# A minibinder against a mycobacterial PD-(D/E)XK endonuclease-like protein

Target sequence: MLGTAFHEWVQRYFQAEKLFDLDDLPGAMDADRDDRGELEELQNAFAVSPWAARTPIDVEVPFDMMLAGRVVRGRIDAVFADDDGGVTVLDWKTGEPPSTDEELRHNAVQLAVYRLAWARLHDRPVSSVRAAFHYVRSGRTVVPDGLPDEDALIALLAAQPGGEEVAQLSR

Starting binder, 69 residues: GYFYIEIPFPNGPLLLPMVDEDDMTEEDIEEVKEEMYESFEELGFDVEELKDMSIEELKELTEEYLANQ

Predicted complex (target, then binder):
Amino acid sequence: MLGTAFHEWVQRYFQAEKLFDLDDLPGAMDADRDDRGELEELQNAFAVSPWAARTPIDVEVPFDMMLAGRVVRGRIDAVFADDDGGVTVLDWKTGEPPSTDEELRHNAVQLAVYRLAWARLHDRPVSSVRAAFHYVRSGRTVVPDGLPDEDALIALLAAQPGGEEVAQLSR
Amino acid sequence: GYFYIEIPFPNGPLLLPMVDEDDMTEEDIEEVKEEMYESFEELGFDVEELKDMSIEELKELTEEYLANQ
């Protein structure tokens, strides 16, 4: 998977930068032959991005929280300090930006979850946490209009499979 | 990044990934798949066939199983 190989590379890129021991891991990644050139293109595009030149606060941040009565667990790709004392959560995307507002809103649920998770992990107001997608190939950083707030996330997650299954058809 | 939610499943909670594999590292994919394999193996599925499936295919199997119970 091209995106998987890229995410592994970026994780090591920032960790190697912190450790000052930059192994040449892109060549060791056993991507499909057809994907090897595409992986290099993604890596080169990332390397010239403004994010590659910065030192994140943290990368691959695990989280585990309760929302809408269920466990929500995952990882945040990267978190960067903002000039105003807040932070920006970044999600790396290896594909093309969405072509419709509806698709962008659907994807924005991810960012809303990561924003809430970071805010809870660090006991900070959600308003101090920004979130964006960075589309690596195009070099575009996209901040979706209006991320769902906590109440909207609760409603969305309560509608997922399991809301009915928690009711157990006995109703 | 990625996230998943717990859903009820006959032999205990199952993780339902909410993003594509392209958003995950190999370590993350393996962790999620192992939890899914354990749940399906207890239901009698052949783990060797499950190991050939992507996260997306495993999600579809989960949804189909729940729809048919």
């Amino acid at each position: 998977m091209l995106g998987t190989a890229f995410h592994e590379w970026v994780q090591r890129y920032f960790q190697a930068e912190k450790l000052f021991d930059l192994d040449d891991l892109p060549g060791a990644m056993d991507a499909d032959r057809d994907d090897r050139g595409e992986l290099e293109e993604l890596q080169n595009a990332f390397a010239v991005s403004p994010w590659a030149a910065r030192t994140p606060i943290d990368v691959e941040v695990p989280f585990d929280m309760m929302l809408a009565g269920r466990v929500v667990r995952g990882r945040i790709d990267a978190v960067f300090a903002d000039d105003d004392g807040g932070v920006t959560v970044l999600d790396w995307k290896t594909g093309e930006p969405p072509s419709t507002d509806e698709e962008l809103r659907h994807n924005a649920v991810q960012l809303a979850v990561y924003r809430l998770a970071w805010a809870r992990l660090h006991d900070r107001p959600v308003s101090s946490v920004r979130a964006a997608f960075h589309y690596v190939r195009s070099g575009r950083t996209v901040v979706p209009d209006g991320l769902p707030d906590e109440d909207a996330l609760i409603a969305l997650l309560a509608a997922q499979p399991g809301g009915e299954e928690v009711a157990q058809l006995s109703r | 990044g990625y996230f998943y939610i717990e859903i009820p499943f006959p032999n205990g909670p199952l993780l339902l990934p909410m993003v594509d594999e392209d958003d995950m590292t190999e370590e993350d994919i393996e962790e999620v798949k192992e939890e899914m394999y354990e749940s399906f193996e207890e239901l009698g599925f052949d783990v060797e066939e499950l190991k050939d499936m992507s996260i997306e295919e495993l999600k579809e199997l989960t949804e189909e199983y729940l729809a048919n119970q």

The target is a PD-(D/E)XK endonuclease-like domain-containing protein from an unclassified Mycobacterium, possibly a single domain of it. The binder's first strand pairs with the target strand bearing V71, R73 and R75, and binder F3 lies among target F63, Q110, V113 and Y114. An acidic stretch of the binder, residues 21–28, meets target G3, T4, H7, E8, R75 and K93.

All structures and effects on binding are computed, not measured. Each mutant is compared with the reference, the best design up to that point. Substitutions are always in the binder.

## The N-terminus and paired strand

The Y2→K, V19→Q mutant is predicted to bind less avidly than the reference. K2 keeps the backbone hydrogen bonds to target R75 and Y114, but replaces the ring's packing against G74 and R75 with a positive charge near the arginine. Q19 only grazes target Q110, and the binder shifts. Both repulsion and lost packing may contribute.

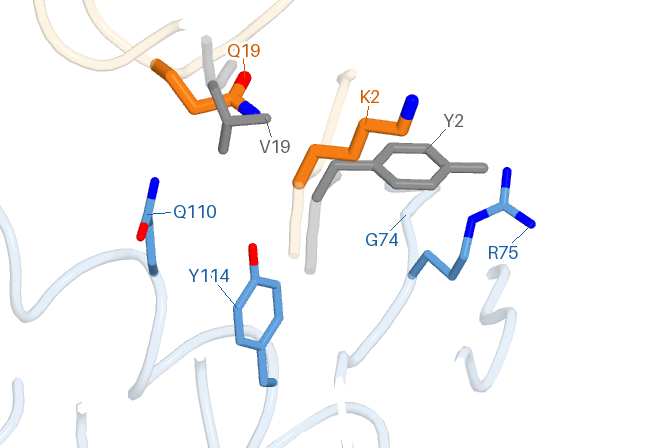
Y2→K and V19→Q near target G74, R75, Q110 and Y114, with old side chains gray, new ones orange and target residues blue. The close-ups each come from a single predicted structure, whose polar contacts are dashed; some don't hold up in repeat predictions, and the text doesn't count them.

With G1→Y and Y4→K, predicted binding is judged far worse, and the binder cannot be placed reliably. In the reference, the G1 backbone hydrogen-bonds to target D77, D91 and Y114, where a ring may not fit. K4 would also bring a like charge to target R73.

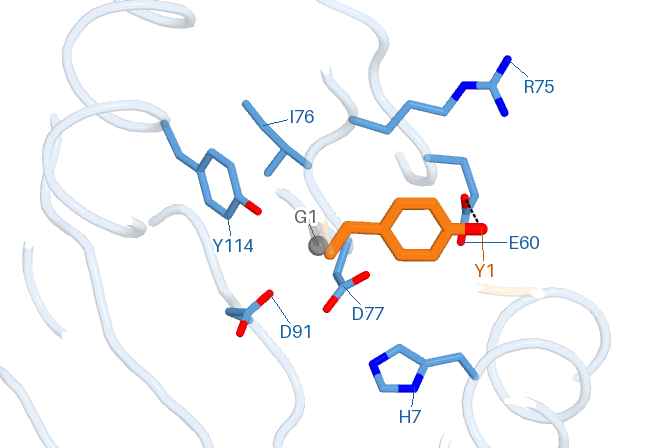
G1→Y with target H7, E60, R75, I76, D77, D91 and Y114.

For F3→P with Y4→I, the computed verdict is steady binding. P3 retains target Q110, V113 and Y114 but loses F63, while I4 keeps only the backbone bond to R73. The binder repositions, and G1 exchanges target D77 and D91 for the R75 backbone. A smaller nonpolar residue thus seems tolerable at position 3.

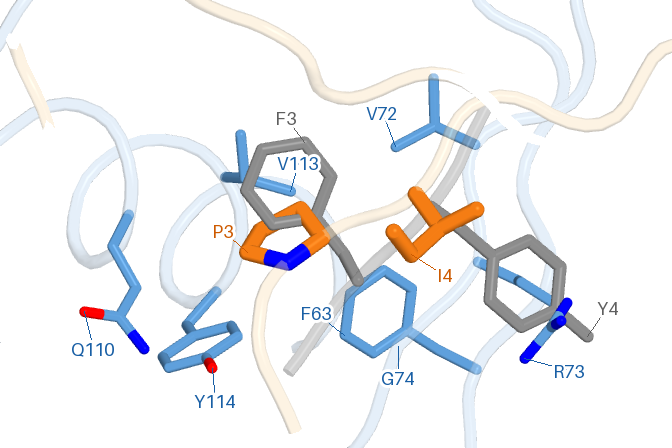
F3→P and Y4→I with target F63, V72, R73, G74, Q110, V113 and Y114.

The F3→H, M24→N mutant is predicted to bind far less tightly, and yields no dependable complex. A polar imidazole may suit the largely hydrophobic surroundings of F3 poorly. However, position 24, whose backbone bonds to target T4 in the reference, changes too.

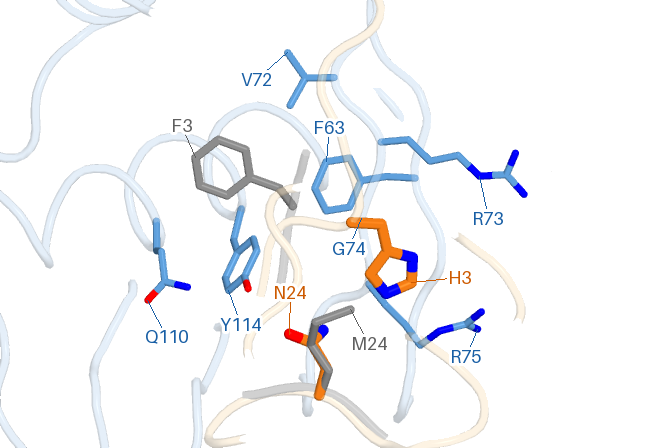
F3→H and M24→N with target F63, V72, R73, G74, R75, Q110 and Y114.

On introducing Y2→A and E63→I, modelled binding rises. A2 preserves the backbone bonds but gives up packing against target G74 and R75, and binder Y4 moves from R73 onto G74. Where binder E63 has no lasting contact, I63 rests against target P161, a nonpolar pairing that could explain the gain. This mutant becomes the reference.

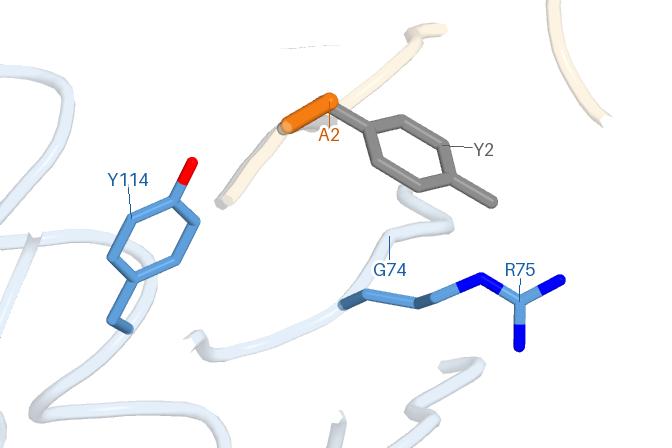
Y2→A with target G74, R75 and Y114.

The pair A2→Y and K59→H tends to worsen predicted binding. The restored tyrosine again covers target G74 and R75 and adds a hydrogen bond to R75, while neither residue at position 59 holds a contact. Binder D22 loses a backbone bond to target T4, but the contacts offer no clear explanation.

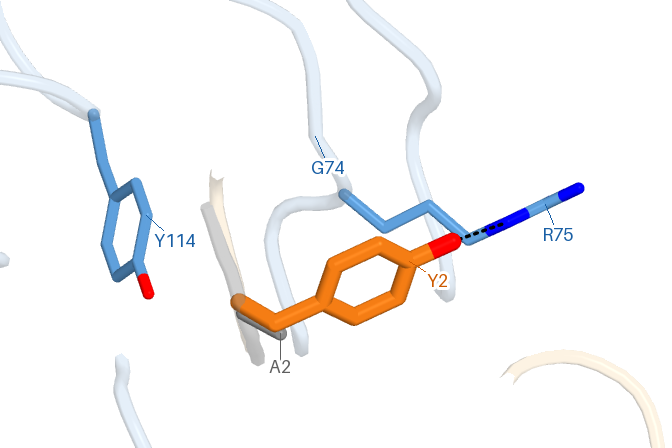
A2→Y with target G74, R75 and Y114.

## The loop at positions 19–23 and the neighboring strand

The D23→V, E31→N mutant is expected to bind far less avidly. D23 forms a salt bridge with target K93, despite lying near the acidic D91, whereas V23 merely brushes target T4 and H7. Binder E21 and D22 also lose contacts with target T4 and G3. Position 31 has no stable contact in either form, so the loop is the likelier cause.

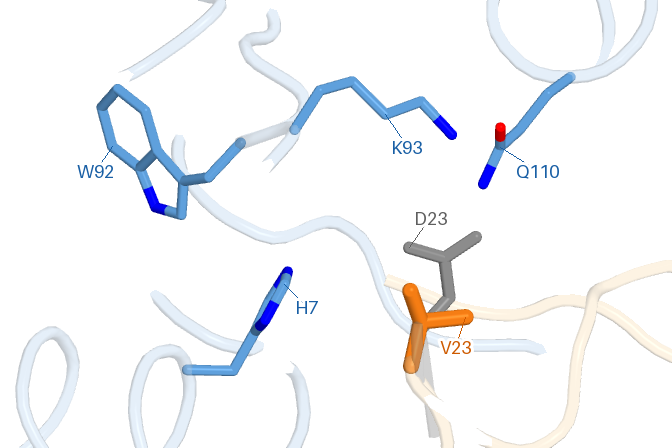
D23→V with target H7, W92, K93 and Q110.

Predicted binding is also judged far worse for Y4→F with D23→I. F4 keeps its backbone bond to target R73 but leaves G74. I23 lies against target H106 with no bridge to K93, and nearby binder residues lose contacts with target G3, T4 and E8. The aspartate may help hold the whole loop in place.

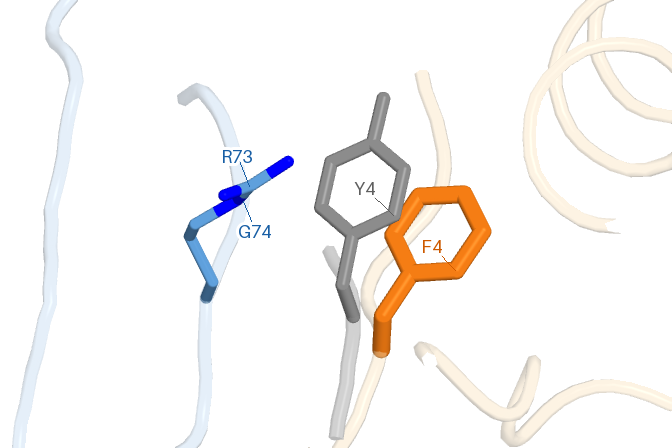
Y4→F with target R73 and G74.

For A2→Y with V19→T, the computed verdict is a large improvement. Y2 regains target G74 and R75, Y4 returns to R73, and binder F3 and I5 both reach target V72. T19 lies against target Q110 as valine does, and its hydroxyl may suit that polar neighbor better. Since A2→Y also appears in a mutant predicted to be weaker, the tyrosine alone is unlikely to account for the gain. This becomes the reference, carrying Y2, T19 and I63.

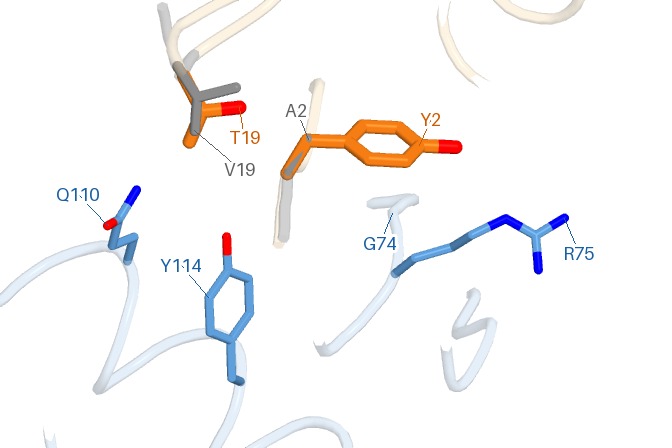
A2→Y and V19→T with target G74, R75, Q110 and Y114.

The D23→Y, L66→W mutant is predicted to bind less tightly. Y23 presses against target H7 and K93 but cannot form the salt bridge. W66 engages target P161 and V166, where leucine only skims P161, and binder F3 loses target Y114. The added packing apparently fails to make up for the missing charge pair.

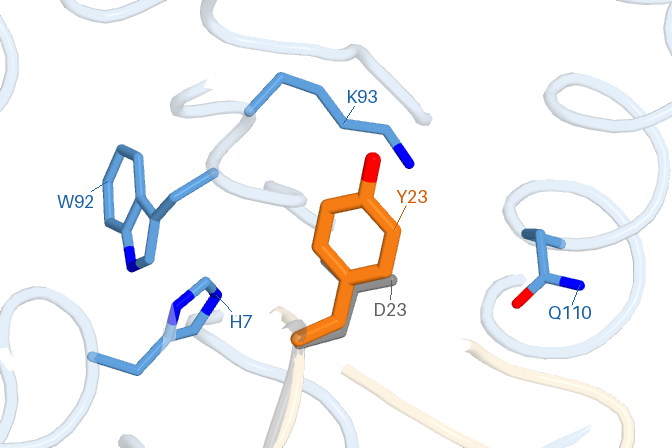
D23→Y with target H7, W92, K93 and Q110.

With Y4→E and D22→S, modelled binding holds steady. E4 forms a salt bridge with target R73 while binder E6 loses its own, so one bridge effectively replaces another. S22 keeps the backbone bond to target H7 but releases G3 and T4, with no evident net cost.

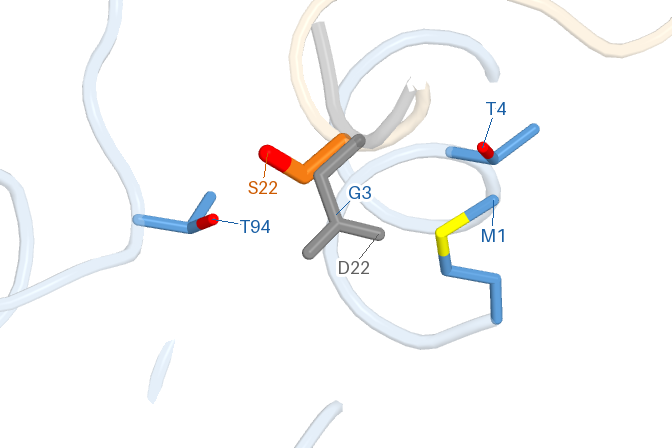
D22→S with target M1, G3, T4 and T94.

The pair P8→N and T19→S tends to leave predicted binding alone. Position 8 is marginal to the interface in both forms. S19 trades packing against target Q110 for a hydrogen bond to it, consistent with either small hydroxyl side chain fitting here.

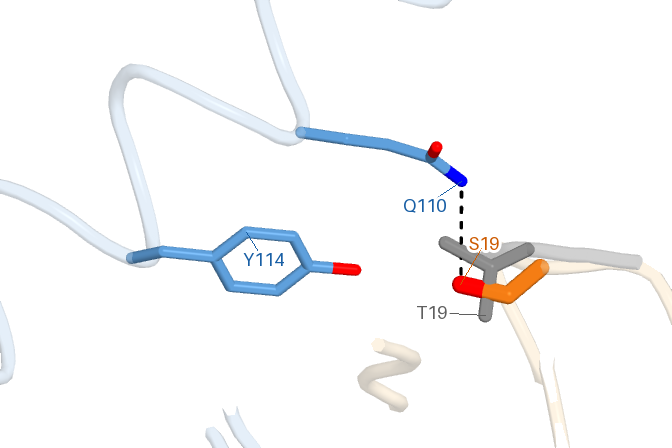
T19→S with target Q110 and Y114.

## The strand edge and its flanking contacts

The Y4→F, E26→P mutant is expected to bind about as well as the reference. F4 keeps both the backbone bond and the packing with target R73. P26 rests against target T4 and E8, giving up a backbone hydrogen bond to E8 but also removing a like-charge pairing. Tolerance of F4 here points to D23→I as the main liability in the earlier Y4→F mutant.

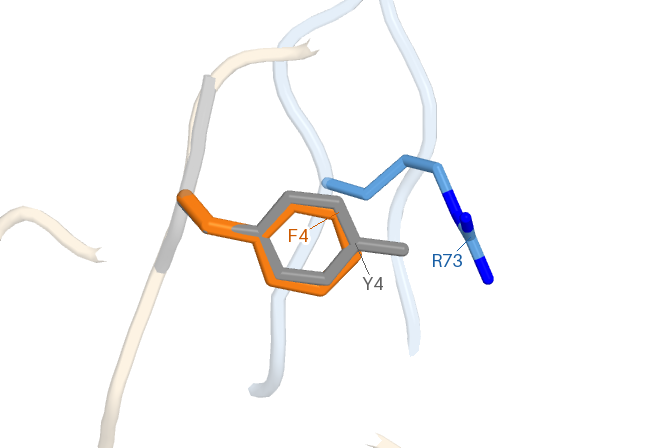
Y4→F with target R73.

For Y4→W with I7→D, predicted binding is judged far worse. W4 preserves the tyrosine's contacts with target R73. D7, however, abandons the isoleucine's packing against target P161 and scarcely reaches R70, while binder L16 and I5 lose target P161 and Q160. A charge in this nonpolar cluster is the more plausible cause.

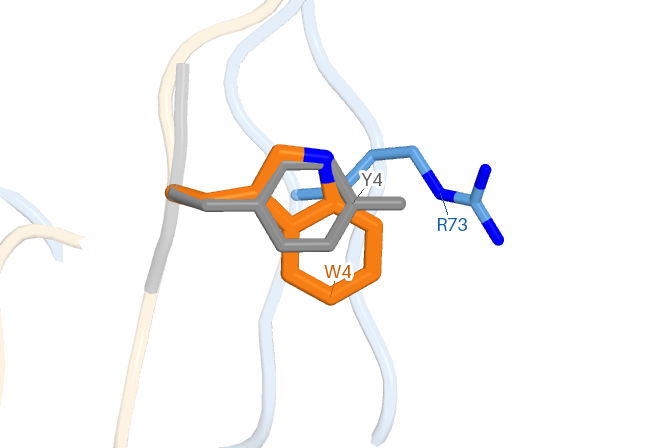
Y4→W with target R73.

The computed verdict on Y2→Q with F9→M is much weaker binding. Q2 retains the backbone bonds and packing with target R75, but loses G74. Further along the strand, binder F3 leaves target V72, and Y4 and E6 lose their side-chain contacts with R73. Position 9 makes no lasting contact either way, though an effect on the binder's fold is possible.

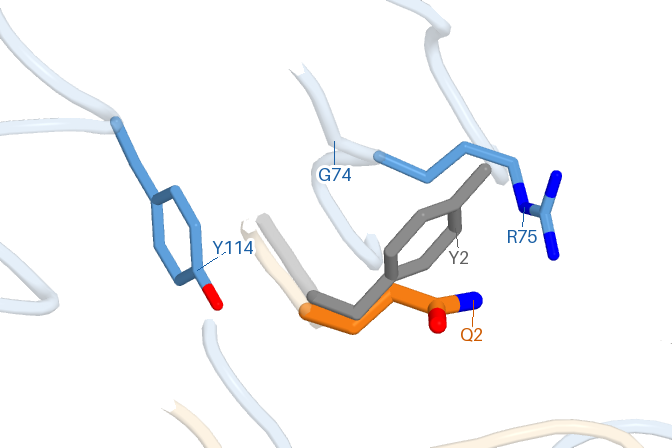
Y2→Q with target G74, R75 and Y114.

The E6→W, D28→N mutant is predicted to bind less tightly. W6 stays paired with target V71 and lies against R73, but the salt bridge to that arginine passes to binder E35. Neutral N28 loses the bridge to target R75, which may outweigh relief from the nearby target E60.

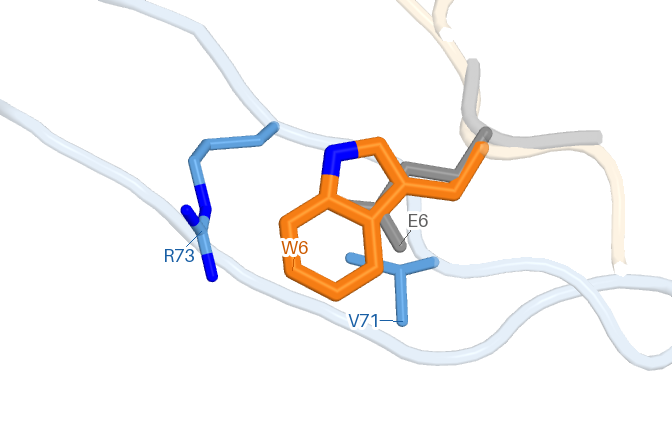
E6→W with target V71 and R73.

With I5→E and M24→T, modelled binding drops sharply. I5 nestles against target V72, L157 and Q160, whereas E5 gives up all three for a salt bridge with R70, probably a poor exchange for hydrophobic packing. T24 loses the backbone bond to target T4, as do binder E21 and D22, so both regions are disturbed.

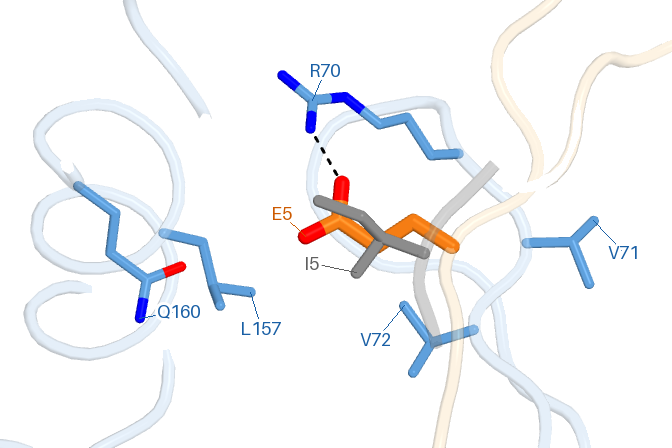
I5→E with target R70, V71, V72, L157 and Q160.

The pair E6→Q and E21→P tends to leave predicted binding unchanged. Q6 keeps its contacts with target V71, and binder E35 again takes over the bridge to R73. P21 loses target M1 but retains the backbone bond to T4. The E6 charge therefore seems dispensable, suggesting that the E6→W, D28→N decline arises from tryptophan's bulk or the loss of D28.

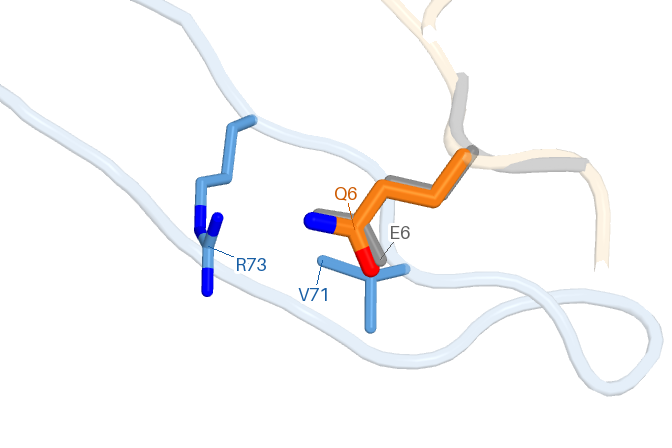
E6→Q with target V71 and R73.

The G1→Y, Y2→L mutant is expected to bind far less avidly, and no trustworthy placement emerges. Leucine removes the ring that lies against target G74 and R75. This result recurs with G1→Y alongside a different partner, which suggests that tyrosine crowds the terminus near target D77, D91 and Y114.

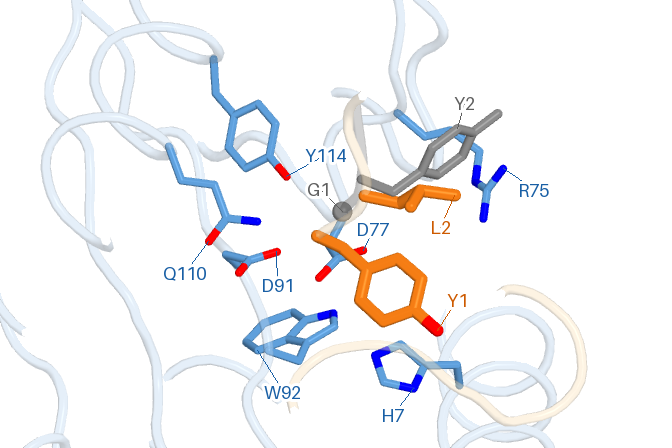
G1→Y and Y2→L with target H7, R75, D77, D91, W92, Q110 and Y114.

## The interface as a whole

The best design is the reference established by A2→Y and V19→T. It differs from the start only by V19→T and E63→I, and is predicted to bind far better, with a confidently modelled interface.

Final sequence: GYFYIEIPFPNGPLLLPMTDEDDMTEEDIEEVKEEMYESFEELGFDVEELKDMSIEELKELTIEYLANQ

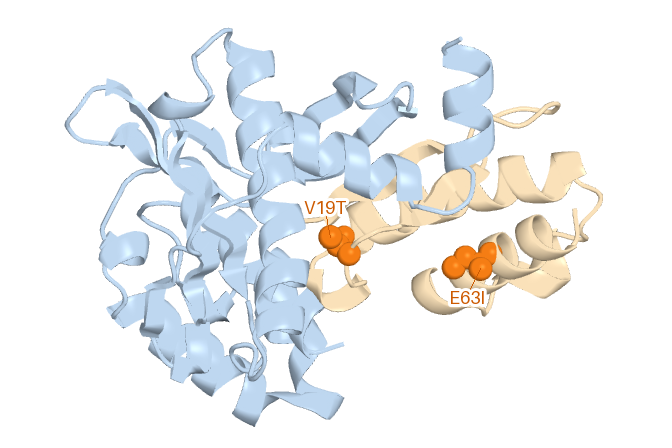
The final complex, with the target pale blue, the binder pale orange and side chains differing from the start as orange spheres.

Because every mutant combines substitutions, preferences at single positions are inferences. The predictions favor a binder strand paired with target V71, R73 and R75, beginning with a glycine whose backbone reaches D77, D91 and Y114. Tyrosine serves at binder position 2 in the best design, although alanine is workable. Positions 3, 5 and 7 favor nonpolar side chains facing the target surface that includes V72, V113, L157 and P161. Isoleucine at 63 accompanies a predicted gain, though its contact with target P161 does not persist in the final model.

The predictions also favor a small hydroxyl residue at binder position 19 beside target Q110, aspartate at 23 for K93 and, more tentatively, aspartate at 28 for R75. Binder positions 4, 6, 8, 21, 22 and 26 each accept some change. The substitutions to avoid are a bulky residue at position 1, lysine or glutamine at 2, histidine at 3, acids at 5 or 7, and hydrophobic replacements for D23.